The target was the sulfurtransferase TusA from Variovorax.

Target sequence: MSDPHAAFLPARPAPTADGVDDSHGPALRIDTRGMHCPQPMLRLRKAIARSAPGRLLVLAVDDPVAFESLADALPALPVQLLGSQRDGACRIYTLLRR

Starting nanobody, numbered sequentially like the target: EVKLVESGGGLVQPGGSLRLSCAASGFTSPINLMGWYRQTPGKQRDLVADISTVGSIHYGDSVKGRFTISRDNTKNTVYLQMNSLKPEDTAVYYCARLDVENGRPKLYWGQGTQVTVSS

All structures and binding outcomes described here came from computational prediction, not from measurement.

## Mutant 1

The binder received S to A at position 56 and P to L at position 105. Its S56 had made a backbone hydrogen bond to target Q80, and its P105 had rested against target L56.

Predicted binding was improved, and this became the parent sequence. A56 kept the hydrogen bond and added packing on target L81, while L105 reached target D22 as well as L56. Either added contact could have helped.

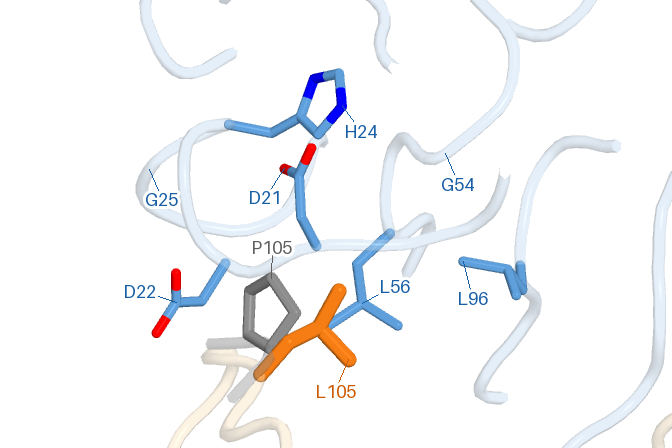
P to L at position 105 near target D22 and L56, with the old side chain gray, the new one orange and target residues blue. In every panel, a dashed line is a polar contact in that particular model; the description keeps to bonds found in a majority of the models.

## Mutant 2

Next came D to L at position 50 and S to P at position 52. Binder D50 had formed a hydrogen bond with target Q80 and a salt bridge with target R98. Binder S52 had hydrogen-bonded to the target's L81 backbone and touched L82.

The pair was predicted to be severely damaging, leaving no reliable binding pose. Neither replacement side chain can form those polar bonds, which probably mattered.

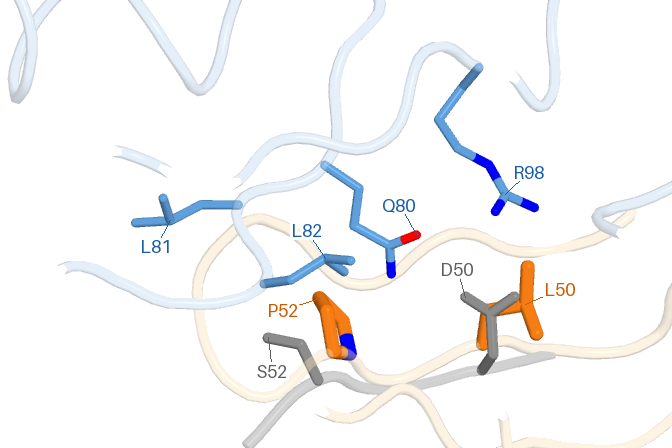
D to L at position 50 and S to P at position 52, overlaid on the parent pose near target Q80, L81 and R98.

## Mutant 3

This mutant combined V to F at position 54 with R to N at position 104. The valine had contacted target L81 and G83, and the arginine target P26.

Predicted binding was greatly reduced, and the binder could not be placed with confidence. Crowding by the ring or loss of the arginine's contact may have been responsible.

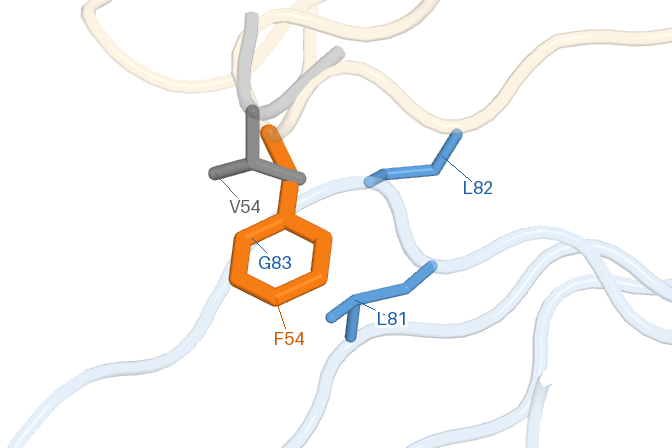
V to F at position 54, overlaid on the parent pose beside target L81, L82 and G83.

## Mutant 4

A lone mutation, S to N at position 52, replaced the hydroxyl bonded to the target's L81 backbone.

The result was a large predicted loss and an uncertain pose. Asparagine can also form hydrogen bonds, so polarity alone seemed insufficient: serine's short reach probably mattered too.

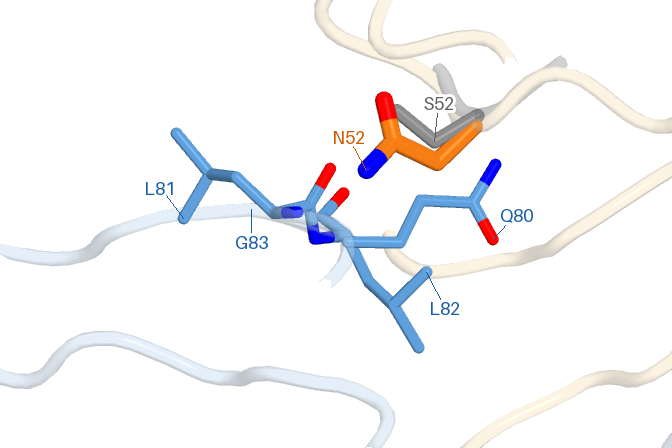
S to N at position 52, overlaid on the parent pose near target L81 and L82.

## Mutant 5

D to Y at position 50 accompanied S to M at position 52. The original residues had bonded to target Q80, R98 and L81.

These mutations were expected to reduce affinity sharply, and no dependable pose emerged. Both added bulk where short polar side chains had fitted, a plausible cause.

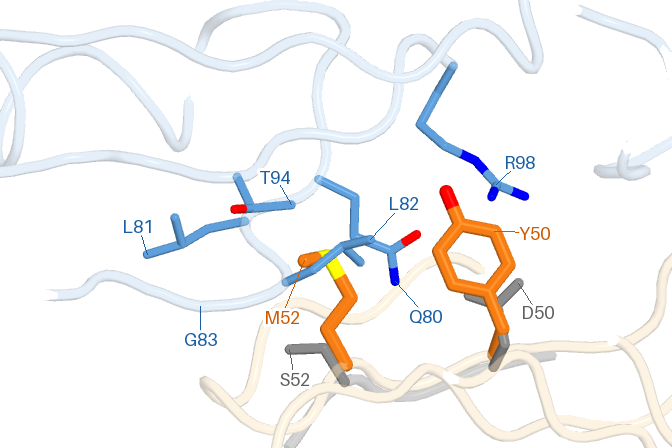
D to Y at position 50 and S to M at position 52, overlaid on the parent pose near target Q80, L81 and R98.

## Mutant 6

The mutations were I to F at position 31 and S to Y at position 52. Both old residues had touched target L82, and the isoleucine also met target T94.

Predicted binding fell steeply, with no convincing placement. The serine's replacement might have sufficed, so the effect of F31 remained unknown.

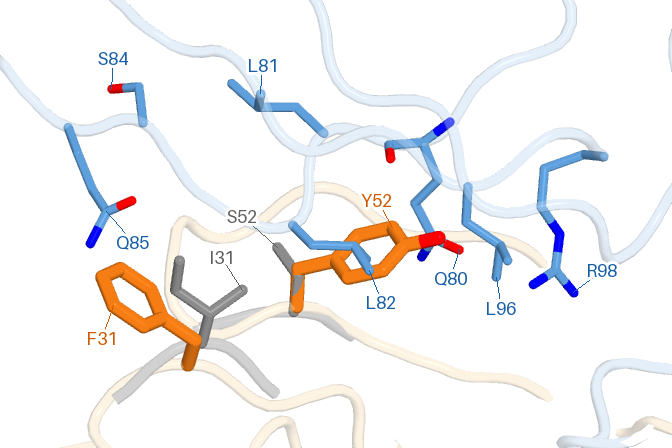
I to F at position 31 and S to Y at position 52, overlaid on the parent pose near target L81, L82 and Q85.

## Mutant 7

N to P at position 32 was paired with V to L at position 100. The asparagine had only grazed target L82, whereas the valine had packed against target L56 and T94.

Together they were predicted to diminish binding greatly, and the pose was unresolved. Proline may have distorted its loop, or leucine may have overfilled the valine's space.

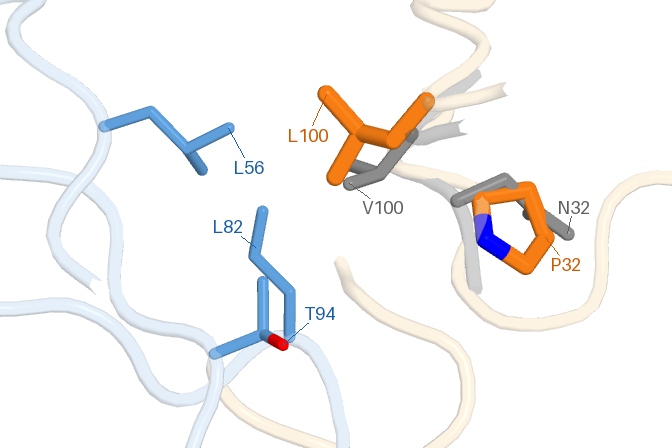
N to P at position 32 and V to L at position 100, overlaid on the parent pose near target L56, L82 and T94.

## Mutant 8

S to R at position 52 changed only the serine contacting target L81 and L82.

This was predicted to be highly damaging and gave no trustworthy pose. A long, charged side chain probably could not fit so close to the target backbone.

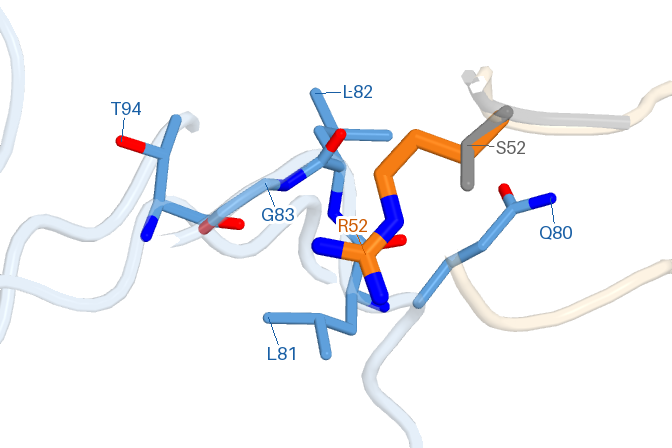
S to R at position 52, overlaid on the parent pose near target L81 and L82.

## Mutant 9

This mutant carried S to I at position 52 and L to I at position 107. The serine had bonded to target L81, while the leucine had brushed target V20 and D21.

Predicted binding was much reduced, without a credible pose. Given the earlier single mutants, losing the serine was the likelier cause.

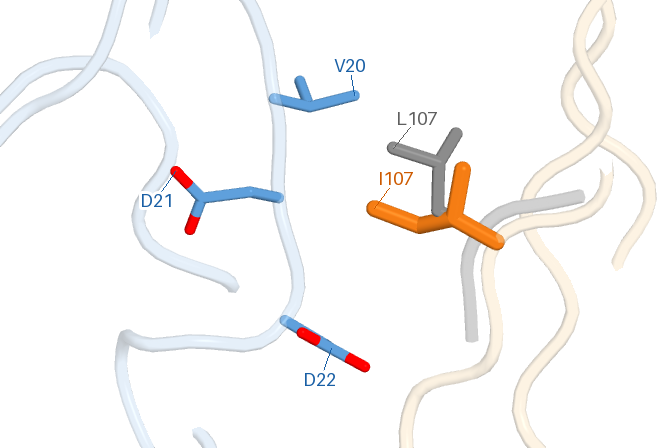
L to I at position 107, overlaid on the parent pose beside target V20, D21 and D22.

## Mutant 10

S to K at position 52 exchanged the hydroxyl bonded to target L81 for an amine on a flexible chain.

A large predicted loss followed, again with the binder's placement in doubt. Lysine can donate hydrogen bonds, but was probably too long to reproduce serine's geometry.

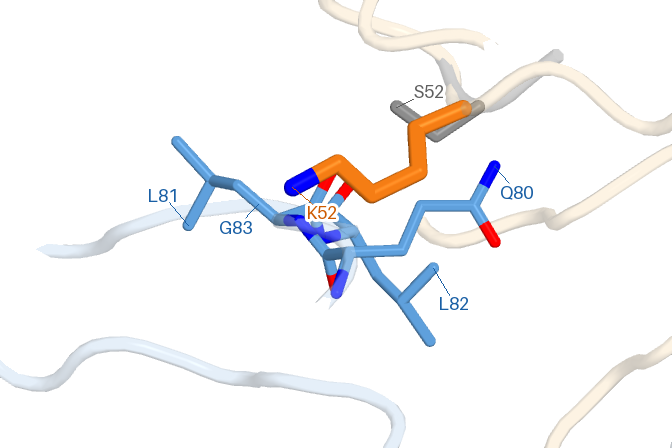
S to K at position 52, overlaid on the parent pose near target L81 and L82.

## Mutant 11

L to K at position 105 altered a residue lying against target D22 and L56.

The mutation was predicted to boost binding and entered the parent sequence. The pose shifted, and binder A56 lost its packing on target L81. K105 kept the contact with target L56 and hydrogen-bonded to the target's G54 backbone. Lysine likely suited this site because its hydrocarbon stem could pack while its tip reached a polar partner.

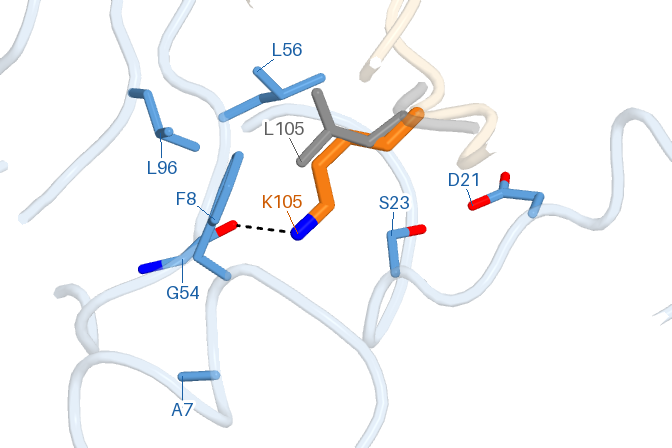
L to K at position 105 near target G54 and L56, with the old binder overlaid on the new pose.

## Mutant 12

L to I at position 33 reshaped a side chain touching target L82.

Predicted binding was reduced. I33 still touched the same residue, so the contacts did not explain the loss.

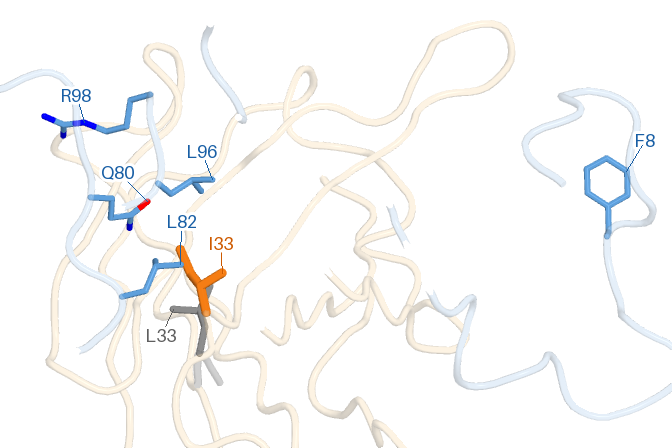
L to I at position 33 near target L82 and L96.

## Mutant 13

V to T at position 54 came with Y to T at position 108. The valine had met target L81 and G83, and the tyrosine target D18 and G19.

The combination was expected to reduce affinity. T54 gained a hydrogen bond to the target's L81 backbone but lost G83, and T108 made no lasting contact. New packing elsewhere, on target F8 and L9, apparently did not compensate.

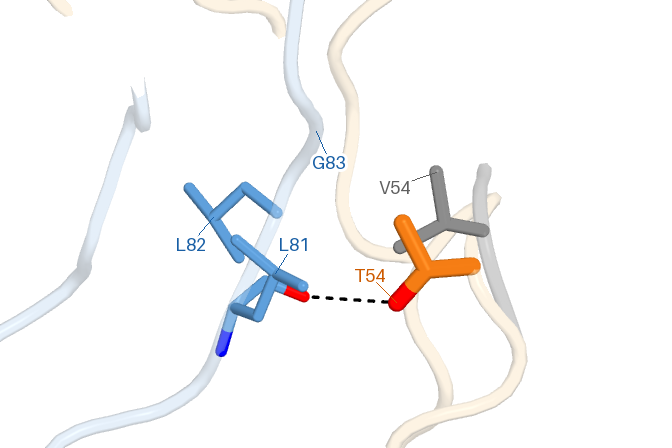
V to T at position 54 beside target L81, L82 and G83.

## Mutant 14

The mutations were H to Y at position 58 and K to Y at position 105. The histidine had leaned on target R98, while the lysine had engaged target G54 and L56.

They were predicted to diminish binding. Y58 still met target R98, and Y105 retained target L56 but traded the bond to G54 for one to H24. That trade may have been unfavorable, although neither mutation was tested alone.

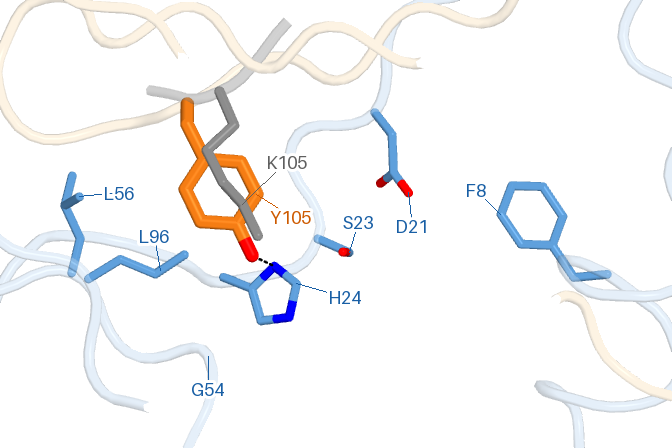
K to Y at position 105 near target H24, G54 and L56.

## Mutant 15

G to L at position 103 was combined with L to R at position 107. The glycine had shared a backbone hydrogen bond with target A27, and the leucine had lightly touched target G19 and V20.

This pair was predicted to be advantageous, giving a new parent sequence. In a shifted pose, L103 lost that bond but packed against target A27 and R29. R107 formed a salt bridge with target D22 and a backbone-to-backbone bond with target V20. Binder L98 and K105 also gained contacts with target D22, and binder A56 regained target L81. A positive charge plausibly suited this acidic target loop, though either mutation could have driven the gain.

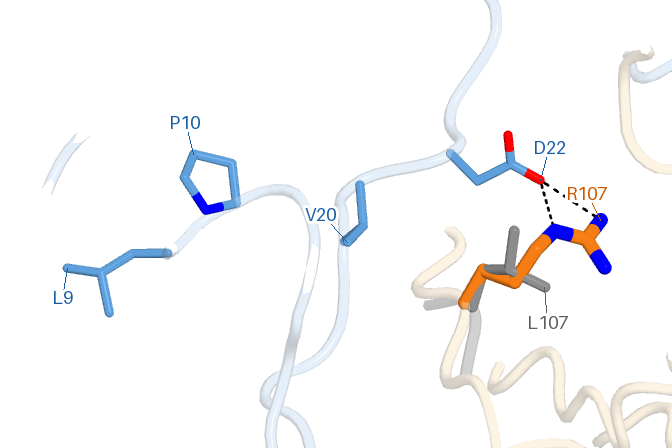
L to R at position 107 near target V20 and D22.

## Mutant 16

K to R at position 106 replaced a residue resting on target G19.

Predicted binding was essentially unchanged, and the parent sequence was kept. R106 added a hydrogen bond to the target's G19 backbone, which perhaps did little more than replace bonds to water.

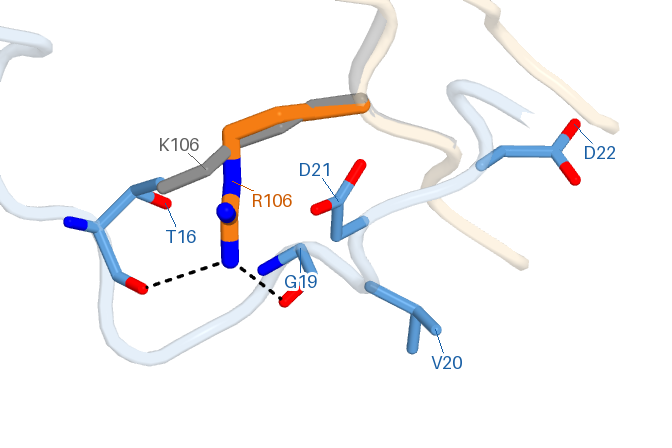
K to R at position 106 near target G19, with the old binder overlaid on the new pose.

## Mutant 17

L to F at position 33 put an aromatic ring where leucine had contacted target L82.

The predicted loss was large, even though F33 touched both target L82 and L96 and other contacts appeared elsewhere. The contacts offered no explanation, but since isoleucine also fared worse, leucine's particular shape may have mattered.

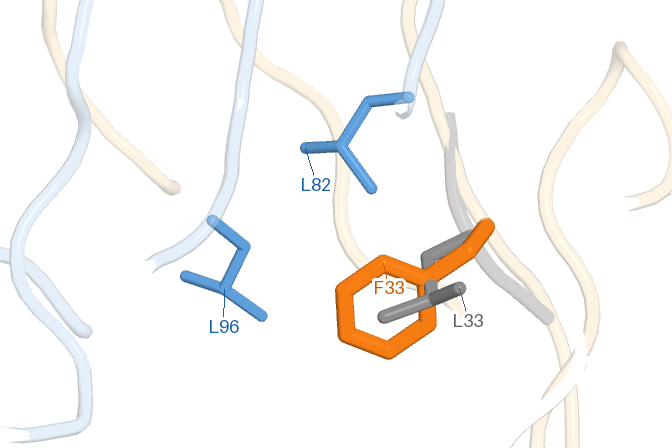
L to F at position 33 near target L82 and L96, with the old binder overlaid on the new pose.

## The final design

Mutant 15 was the best overall, with a confidently modelled interface and greatly improved predicted binding over the start. It carried S to A at position 56, G to L at position 103, P to K at position 105 (by way of L) and L to R at position 107.

Final sequence: EVKLVESGGGLVQPGGSLRLSCAASGFTSPINLMGWYRQTPGKQRDLVADISTVGAIHYGDSVKGRFTISRDNTKNTVYLQMNSLKPEDTAVYYCARLDVENLRKKRYWGQGTQVTVSS

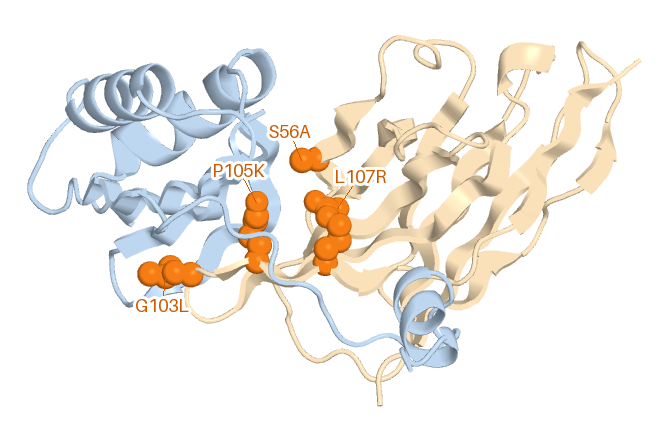
The final complex, with the target pale blue, the binder pale orange and side chains that differ from the start as orange spheres.

## What this target wants

Along the target's Q80 to G83 strand, the predictions favored short polar side chains among modest hydrophobic ones. Binder S52 bonded to the target backbone and binder D50 paired with target Q80 and R98, while binder I31, L33, V54 and A56 supplied packing.

In the binder's third hypervariable loop, they favored hydrophobic V100 and L103 against the target, along with long basic side chains. Binder K105 packed on target L56 while bonding to the target backbone, binder R107 paired with target D22, and binder Y108 covered target D18 and G19. Position 106 tolerated either K or R.

The predictions argued most consistently against replacing binder S52, and also against I or F at position 33. Replacements at positions 31, 50, 54, 58, 100 and 108 appeared only in unfavorable pairs, so those warnings were less certain. Additional contacts alone did not ensure a predicted gain.